The binder covers a mostly helical surface of a cytochrome P450 from Streptomyces boncukensis, where exposed hydrophobic side chains lie among several arginines and a lysine.

Target sequence: MTLMTIPEDPHMRARRDVTAALLLAEHQPGPDPTARALCRLRADVAELLPEAQQAAERLPADTRRRDVGLSSVAFARRLLRTGPTGSPADRLRIWAKTTTVLLTYTERKGP

Starting minibinder, 94 residues: PSPPVRAFLRALRRRPDGTIDYGAVFQALAYIPPRRISPASARALLNATPETLRSTIAAAFGVTDDDDLDSLDSLDDDDDVEAIKFLLEDFFRR

Structure prediction before any mutation:
């Protein structure tokens, strides 16, 4: 019987990457671990973005939750273009928190 | 208050059409370090009711100036209160 490798769920990977980045930010990260964590979170945000946008767009018009979702997507797009400013710890936290909000929208169970 | 906190307070001010710019709010909160507020303040934000949210924010961020306190008057709509609480919970959860 051949064991098949199942691709990791992008949402679970993103949550793991968020947790790792926040932990790294607490411990004065060196440049190499920081760059790798940022690279992973950037990829996670890019992958989650279309799904988060679609999820936000399906929310009822004129709701605050929809406005927040679309605003969060717009912020994430800006992050992908120009990156955040600040210390290495700040950048890790900004990417991690942005990823977390996108995950919240992609994991929402309907209205 | 620090520049990111001041940006957050200014973002809470309603635009001329009566709405809050949630993009500006998100951006301001993203740049506030989570350790800027105490663990007790973080818990208070998570447990705030619509009636207590204004004072809880003021206490958590050390807001004392009258113009800054006036920015919190925008929290007079239950839908906006819930949206702001959602963002605060996300950014300051410990």
């Amino acid at each position: 019987m051949t064991l098949m490798t199942i691709p990791e769920d992008p949402h679970m990977r993103a949550r793991r990457d968020v947790t790792a980045a926040l932990l790294l930010a607490e411990h004065q990260p060196g440049p190499d671990p920081t760059a790798r964590a940022l690279c992973r979170l950037r990829a996670d945000v890019a992958e989650l973005l279309p799904e988060a946008q679609q999820a936000a767009e399906r929310l009822p018009a004129d709701t605050r939750r929809r406005d927040v979702g679309l605003s969060s997507v717009a912020f994430a797009r800006r992050l992908l273009r120009t990156g955040p400013t600040g210390s290495p710890a700040d950048r890790l936290r900004i990417w991690a928190k942005t990823t977390t909000v996108l995950l919240t929208y992609t994991e929402r169970k309907g209205p | 208050p620090s520049p990111p906190v001041r940006a957050f307070l200014r973002a809470l001010r309603r635009r001329p059409d009566g709405t809050i710019d949630y993009g500006a709010v998100f951006q301001a909160l993203a740049y506030i370090p989570p350790r800027r507020i105490s663990p007790a303040s973080a818990r208070a934000l998570l447990n705030a009711t619509p009636e207590t949210l204004r004072s809880t924010i003021a206490a958590a961020f050390g807001v004392t100036d009258d113009d800054d306190l006036d920015s919190l008057d925008s929290l007079d709509d239950d839908d906006d209160v819930e949206a702001i609480k959602f963002l605060l919970e996300d950014f300051f959860r410990r």

Binder helix 2 lies across the target's V68, F75, I94 and V101. Helix 6 runs from the target's R64 to its K97, meeting R64 with a cluster of aspartates. All structures and binding outcomes here are computational estimates, and none has been measured. Each variant is built on the running best, initially the starting design.

## Variant 1: F26H/Q27H

With F26H/Q27H included, the binder is predicted to fall far short of the running best. Its F26 rests against the target's S72, F75, T98 and V101. Histidine hydrogen-bonds to S72 and T98, but may be too polar for this partly hydrophobic site. Next door, H27 loses glutamine's hydrogen bond to target R78, so either mutation could be responsible.

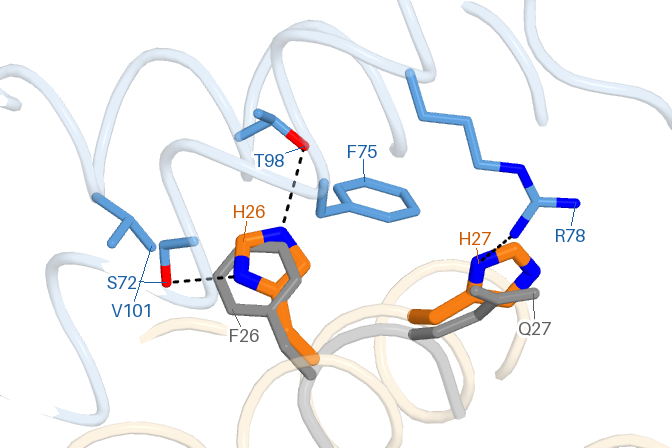
F26H/Q27H near target S72, F75, R78, T98 and V101, with old side chains gray, new ones orange and target residues blue. Dashes in these pictures mark polar contacts in a single prediction; the text follows the consensus of the predictions, so the two can differ.

## Variant 2: F26I/L87N

Bearing F26I/L87N, the binder is expected to bind much less strongly. I26 keeps the target's S72 and F75 but exchanges T98 and V101 for K97. N87 gives up leucine's contact with target V68 and makes a backbone hydrogen bond to K97. The whole binder also shifts, making the two effects hard to separate.

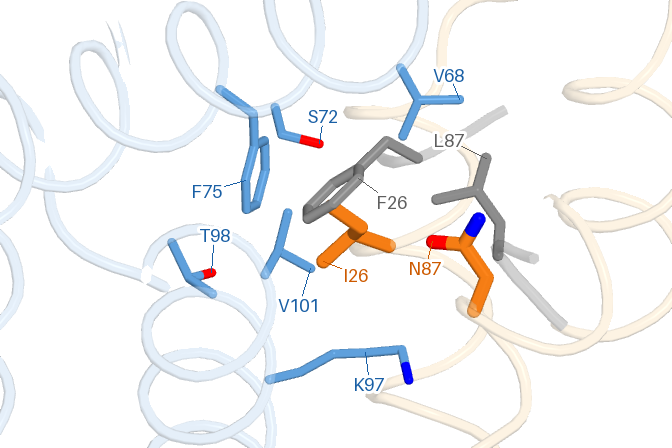
F26I/L87N among target V68, S72, F75, K97, T98 and V101.

## Variant 3: Q27H/P33V

With Q27H/P33V, predicted affinity falls sharply. H27 again keeps target F75 but loses the bond to R78, while V33 drops proline's faint contact with target R93. Helix 6 loses contacts too. Histidine may be unable to place an acceptor where the flexible glutamine does.

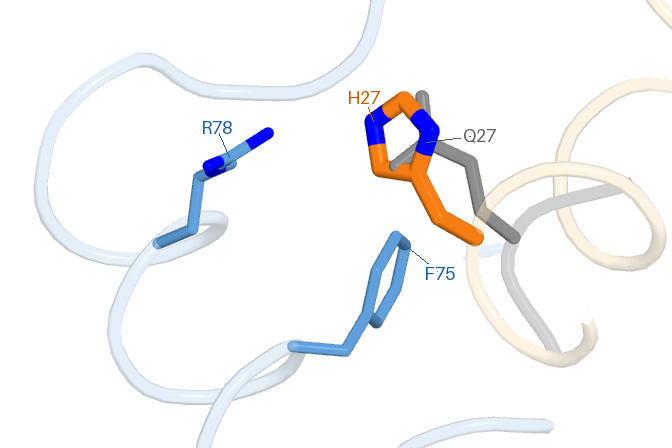
Q27H beside target F75 and R78.

## Variant 4: D79A/F91L

Modeling suggests that D79A/F91L costs the binder much of its affinity. A79 still touches target R64 but offers no complementary charge. F91 both lies against target K97 and makes a backbone hydrogen bond to it, whereas L91 only grazes it. Both ends of helix 6 may therefore be loosened.

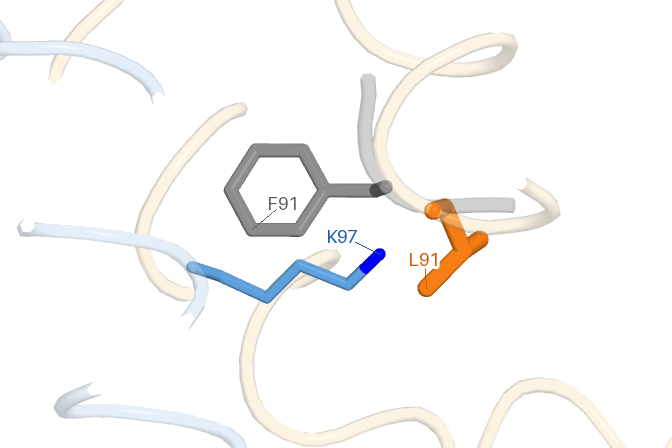
F91L beside target K97.

## Variant 5: R35N/D77E

Under R35N/D77E, the modeled interface is about as strong as before, and neither mutation is kept. N35 loses only a marginal contact with target E26. E77 preserves the salt bridge to target R64, suggesting that either acid can reach from this loop.

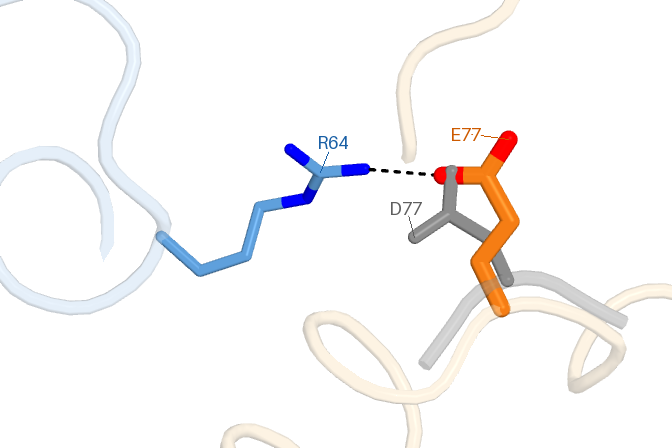
D77E beside target R64.

## Variant 6: Q27M/R35Q

With Q27M/R35Q included, the binder is expected to underperform the running best. M27 still covers target F75 but lacks the amide that bonds to R78. Position 35 trades a glancing contact with target E26 for one with target R93, and binder A30 leaves target I94.

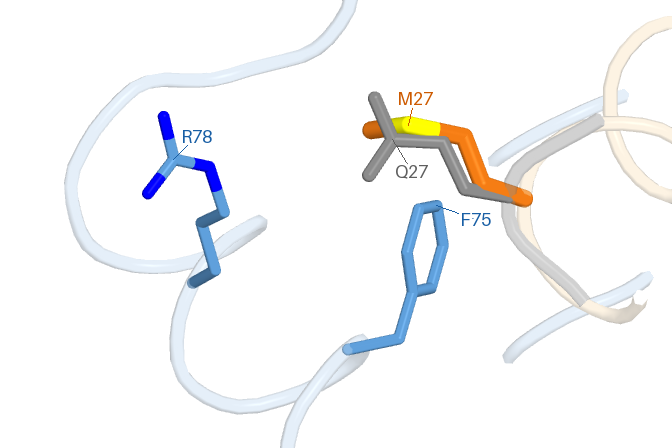
Q27M beside target F75 and R78.

## Variant 7: G23N/R93W

Bearing G23N/R93W, the binder is predicted to bind far more weakly. Its G23 makes a backbone hydrogen bond to target S71, whereas N23 only brushes S71, A74 and R78. Replacing the binder's own R93 removes a slight contact with target K97. The lost hydrogen bond is a plausible cause, though not an isolated one.

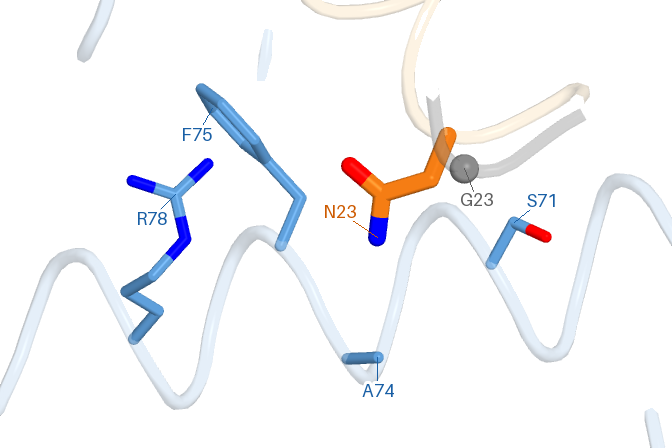
G23N near target S71, A74, F75 and R78.

## Variant 8: G23M/A30V

With G23M/A30V, computed affinity stays about level, and the pair is not kept. M23 also loses the bond to target S71, but settles against A74 and F75, while V30 touches target F75 as well as I94. New hydrophobic contact may offset the loss.

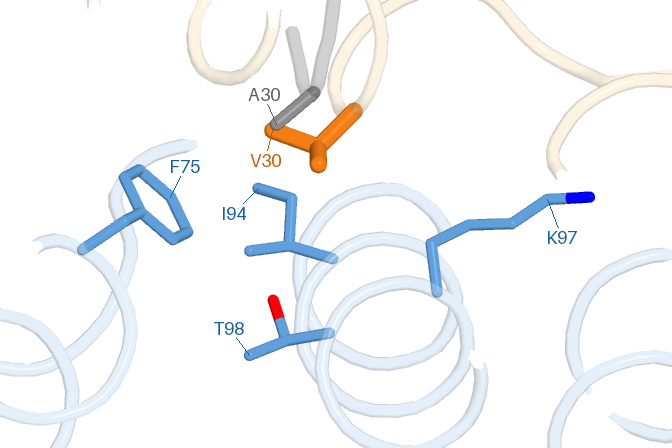
A30V near target F75, I94, K97 and T98.

## Variant 9: R35Y/F86L

Modeling suggests that the binder loses affinity upon R35Y/F86L. The ring of F86 spans the target's R65, V68, T104 and Y105, of which the smaller leucine reaches only R65. Y35 makes no lasting contact, but arginine made little, so position 86 is the likelier cause.

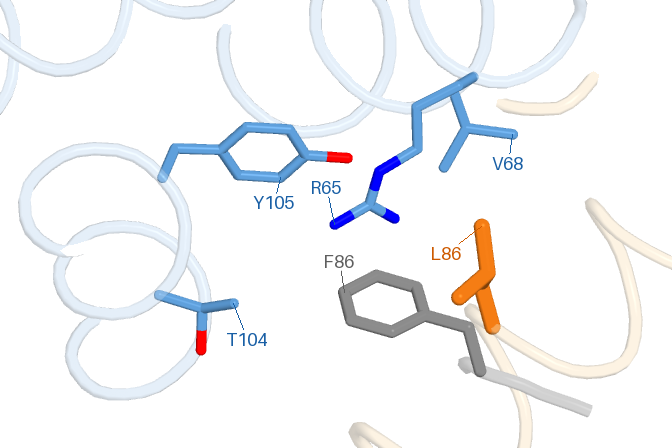
F86L among target R65, V68, T104 and Y105.

## Variant 10: A42L/F91M

Under A42L/F91M, the interface is predicted to strengthen, and this becomes the running best. M91 keeps phenylalanine's packing and backbone hydrogen bond with target K97, and position 42, in helix 3, stays off the target. Binder L29 and I32 gain backbone hydrogen bonds to K97 and P34 moves against it, while binder D90 loses its own bond there. Backbone carbonyls suit lysine's charged tip, which may explain the gain, though neither mutation can be credited alone.

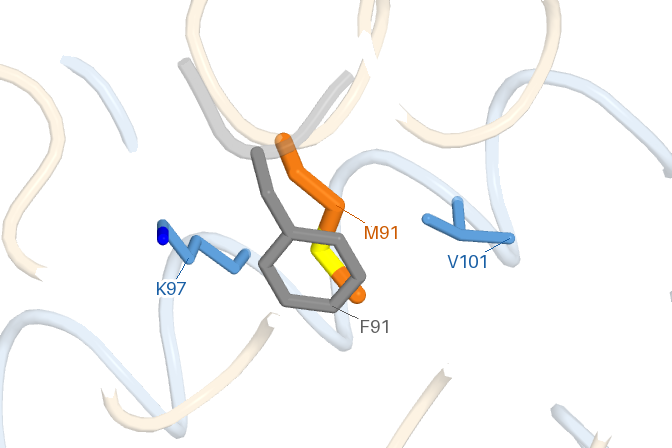
F91M near target K97 and V101.

## Variant 11: R35E/D90T

With R35E/D90T included, the binder is expected to outbind the running best, and both mutations carry forward. E35 forms a salt bridge with target R93, despite lying near the negative target E26. T90 keeps aspartate's contacts with target T100 and V101 but loses a hydrogen bond to T104, and binder M91 loses its bond to target K97. The new charge pair may outweigh these costs.

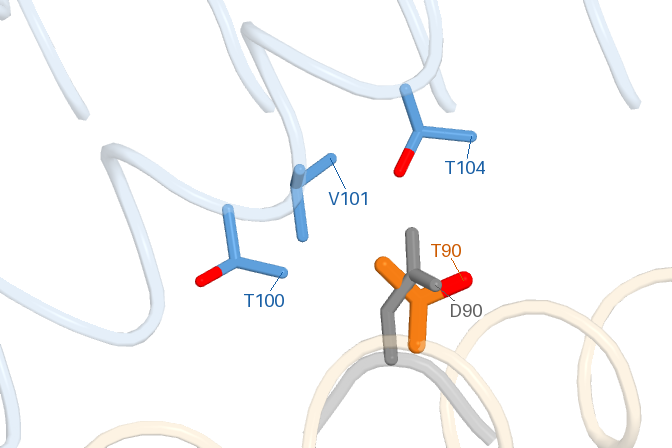
D90T near target T100, V101 and T104.

## Variant 12: P33A/D77V

Bearing P33A/D77V, the binder has roughly unchanged predicted binding strength, and the running best stands. A33 largely withdraws from target R93, and V77 loses the salt bridge to target R64. Both contacts may be dispensable, the latter perhaps because binder D80 also pairs with R64.

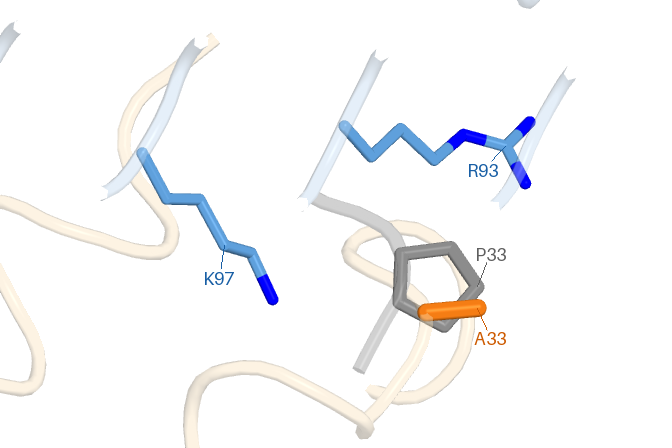
P33A near target R93 and K97.

## Variant 13: I32M/L87S

With I32M/L87S, predicted affinity falls. M32 retains the backbone hydrogen bond to target K97, which needs no particular side chain. Small, polar S87 scarcely reaches target V68, and binder E35 loses its salt bridge to target R93. Either loss could matter.

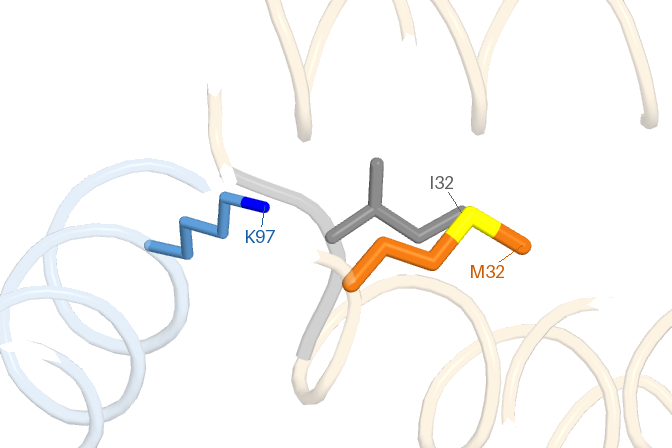
I32M beside target K97.

## Variant 14: Y22N/L87M

Modeling suggests a large loss of affinity upon Y22N/L87M. Both positions still touch target V68, though asparagine offers much less nonpolar surface than tyrosine. Elsewhere, binder A30 parts from target F75, and binder D77 loses its bridge to target R64. These changes do not clearly explain so large a drop.

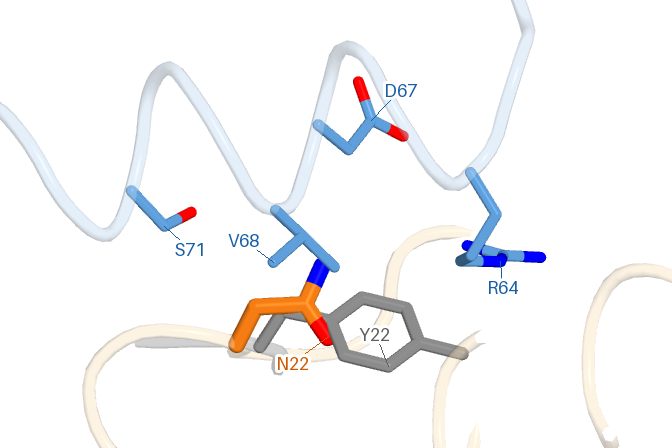
Y22N near target R64, D67, V68 and S71.

## Variant 15: E35Q/L87H

Under E35Q/L87H, the computed interface becomes much weaker. Q35 replaces the like-charge encounter with target E26 by a hydrogen bond, but gives up the bridge to target R93. H87 stays on target V68, where a polar ring is probably a poorer partner than leucine.

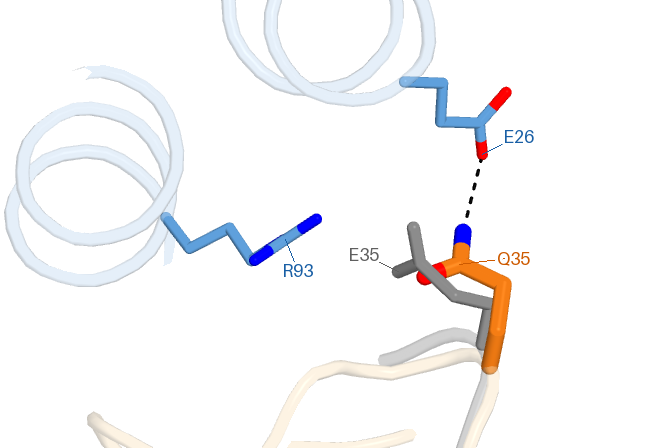
E35Q near target E26 and R93.

## Variant 16: D80N/L87F

With D80N/L87F included, the binder is predicted to trail the running best. Neutral N80 reduces the salt bridge with target R64 to a hydrogen bond, while F87 maintains contact with target V68. The lost charge or the added bulk may outweigh new packing by binder Y22 and F86.

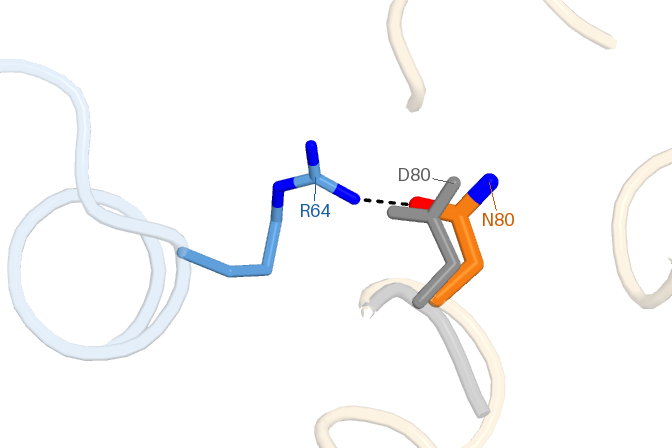
D80N beside target R64.

## Variant 17: F26L/Y31F

Bearing F26L/Y31F, the binder is expected to bind about as strongly, and the pair is set aside. Of phenylalanine's contacts, L26 keeps only target S72. F31 stays on target I94 but lacks the hydroxyl that bonded to the backbone of T85. Neither that hydroxyl nor the ring at 26 appears essential.

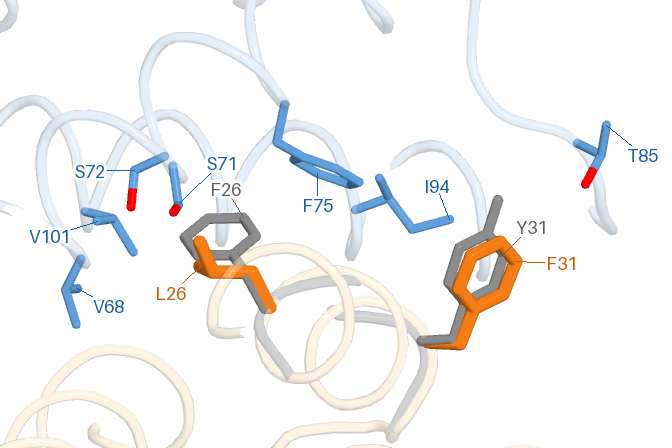
F26L/Y31F with target residues including S72, F75, T85 and I94.

## Variant 18: F26I/P34T

With F26I/P34T, predicted affinity rises, and both mutations are kept. I26 leaves the target's T98 and V101 and fits against S71, S72 and F75. T34 only skims target L22, R93 and K97, where proline pressed on the latter two. Binder A30 gains a backbone hydrogen bond to target K97, perhaps through a small backbone adjustment. F26I also appears in variant 2, so that loss may reflect L87N or the different background.

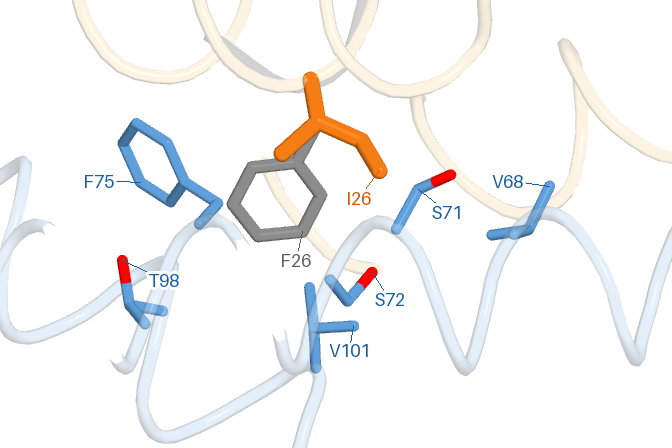
F26I among target V68, S71, S72, F75, T98 and V101.

## What the target wants

The overall best design carries F26I/P34T/R35E/A42L/D90T/F91M. Its interface is confidently modeled, and it is predicted to bind far better than the start.

Final sequence: PSPPVRAFLRALRRRPDGTIDYGAVIQALAYIPTERISPASLRALLNATPETLRSTIAAAFGVTDDDDLDSLDSLDDDDDVEAIKFLLETMFRR

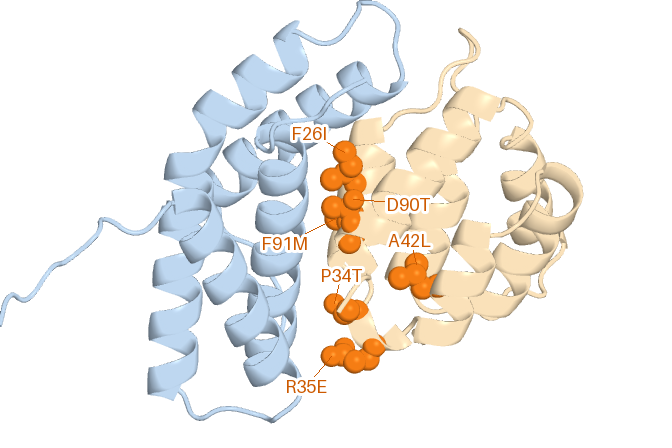
The final complex, with the target pale blue, the binder pale orange and side chains that differ from the start as orange spheres.

Because the mutations come in pairs, preferences at single positions are inferences. Over the target's V68 and F75, the predictions favor hydrophobic cover: aromatic rings at binder positions 22 and 86, a nonpolar residue such as isoleucine at 26, and leucine at 87. Every variant replacing binder L87 or Q27 fares worse, although Q27 ends up touching target F75 without its bond to R78.

Around target K97, the predictions favor backbone hydrogen bonds from binder residues 29, 30 and 32, with methionine at 91 alongside and threonine at 90 against target T100 and V101. They also favor acids facing arginines, with binder D80 at target R64 and binder E35 at target R93, while position 77 is more forgiving. They argue against neutralizing D80 or E35, shrinking the ring at 22 or 86, and placing polar side chains at 26 or 87.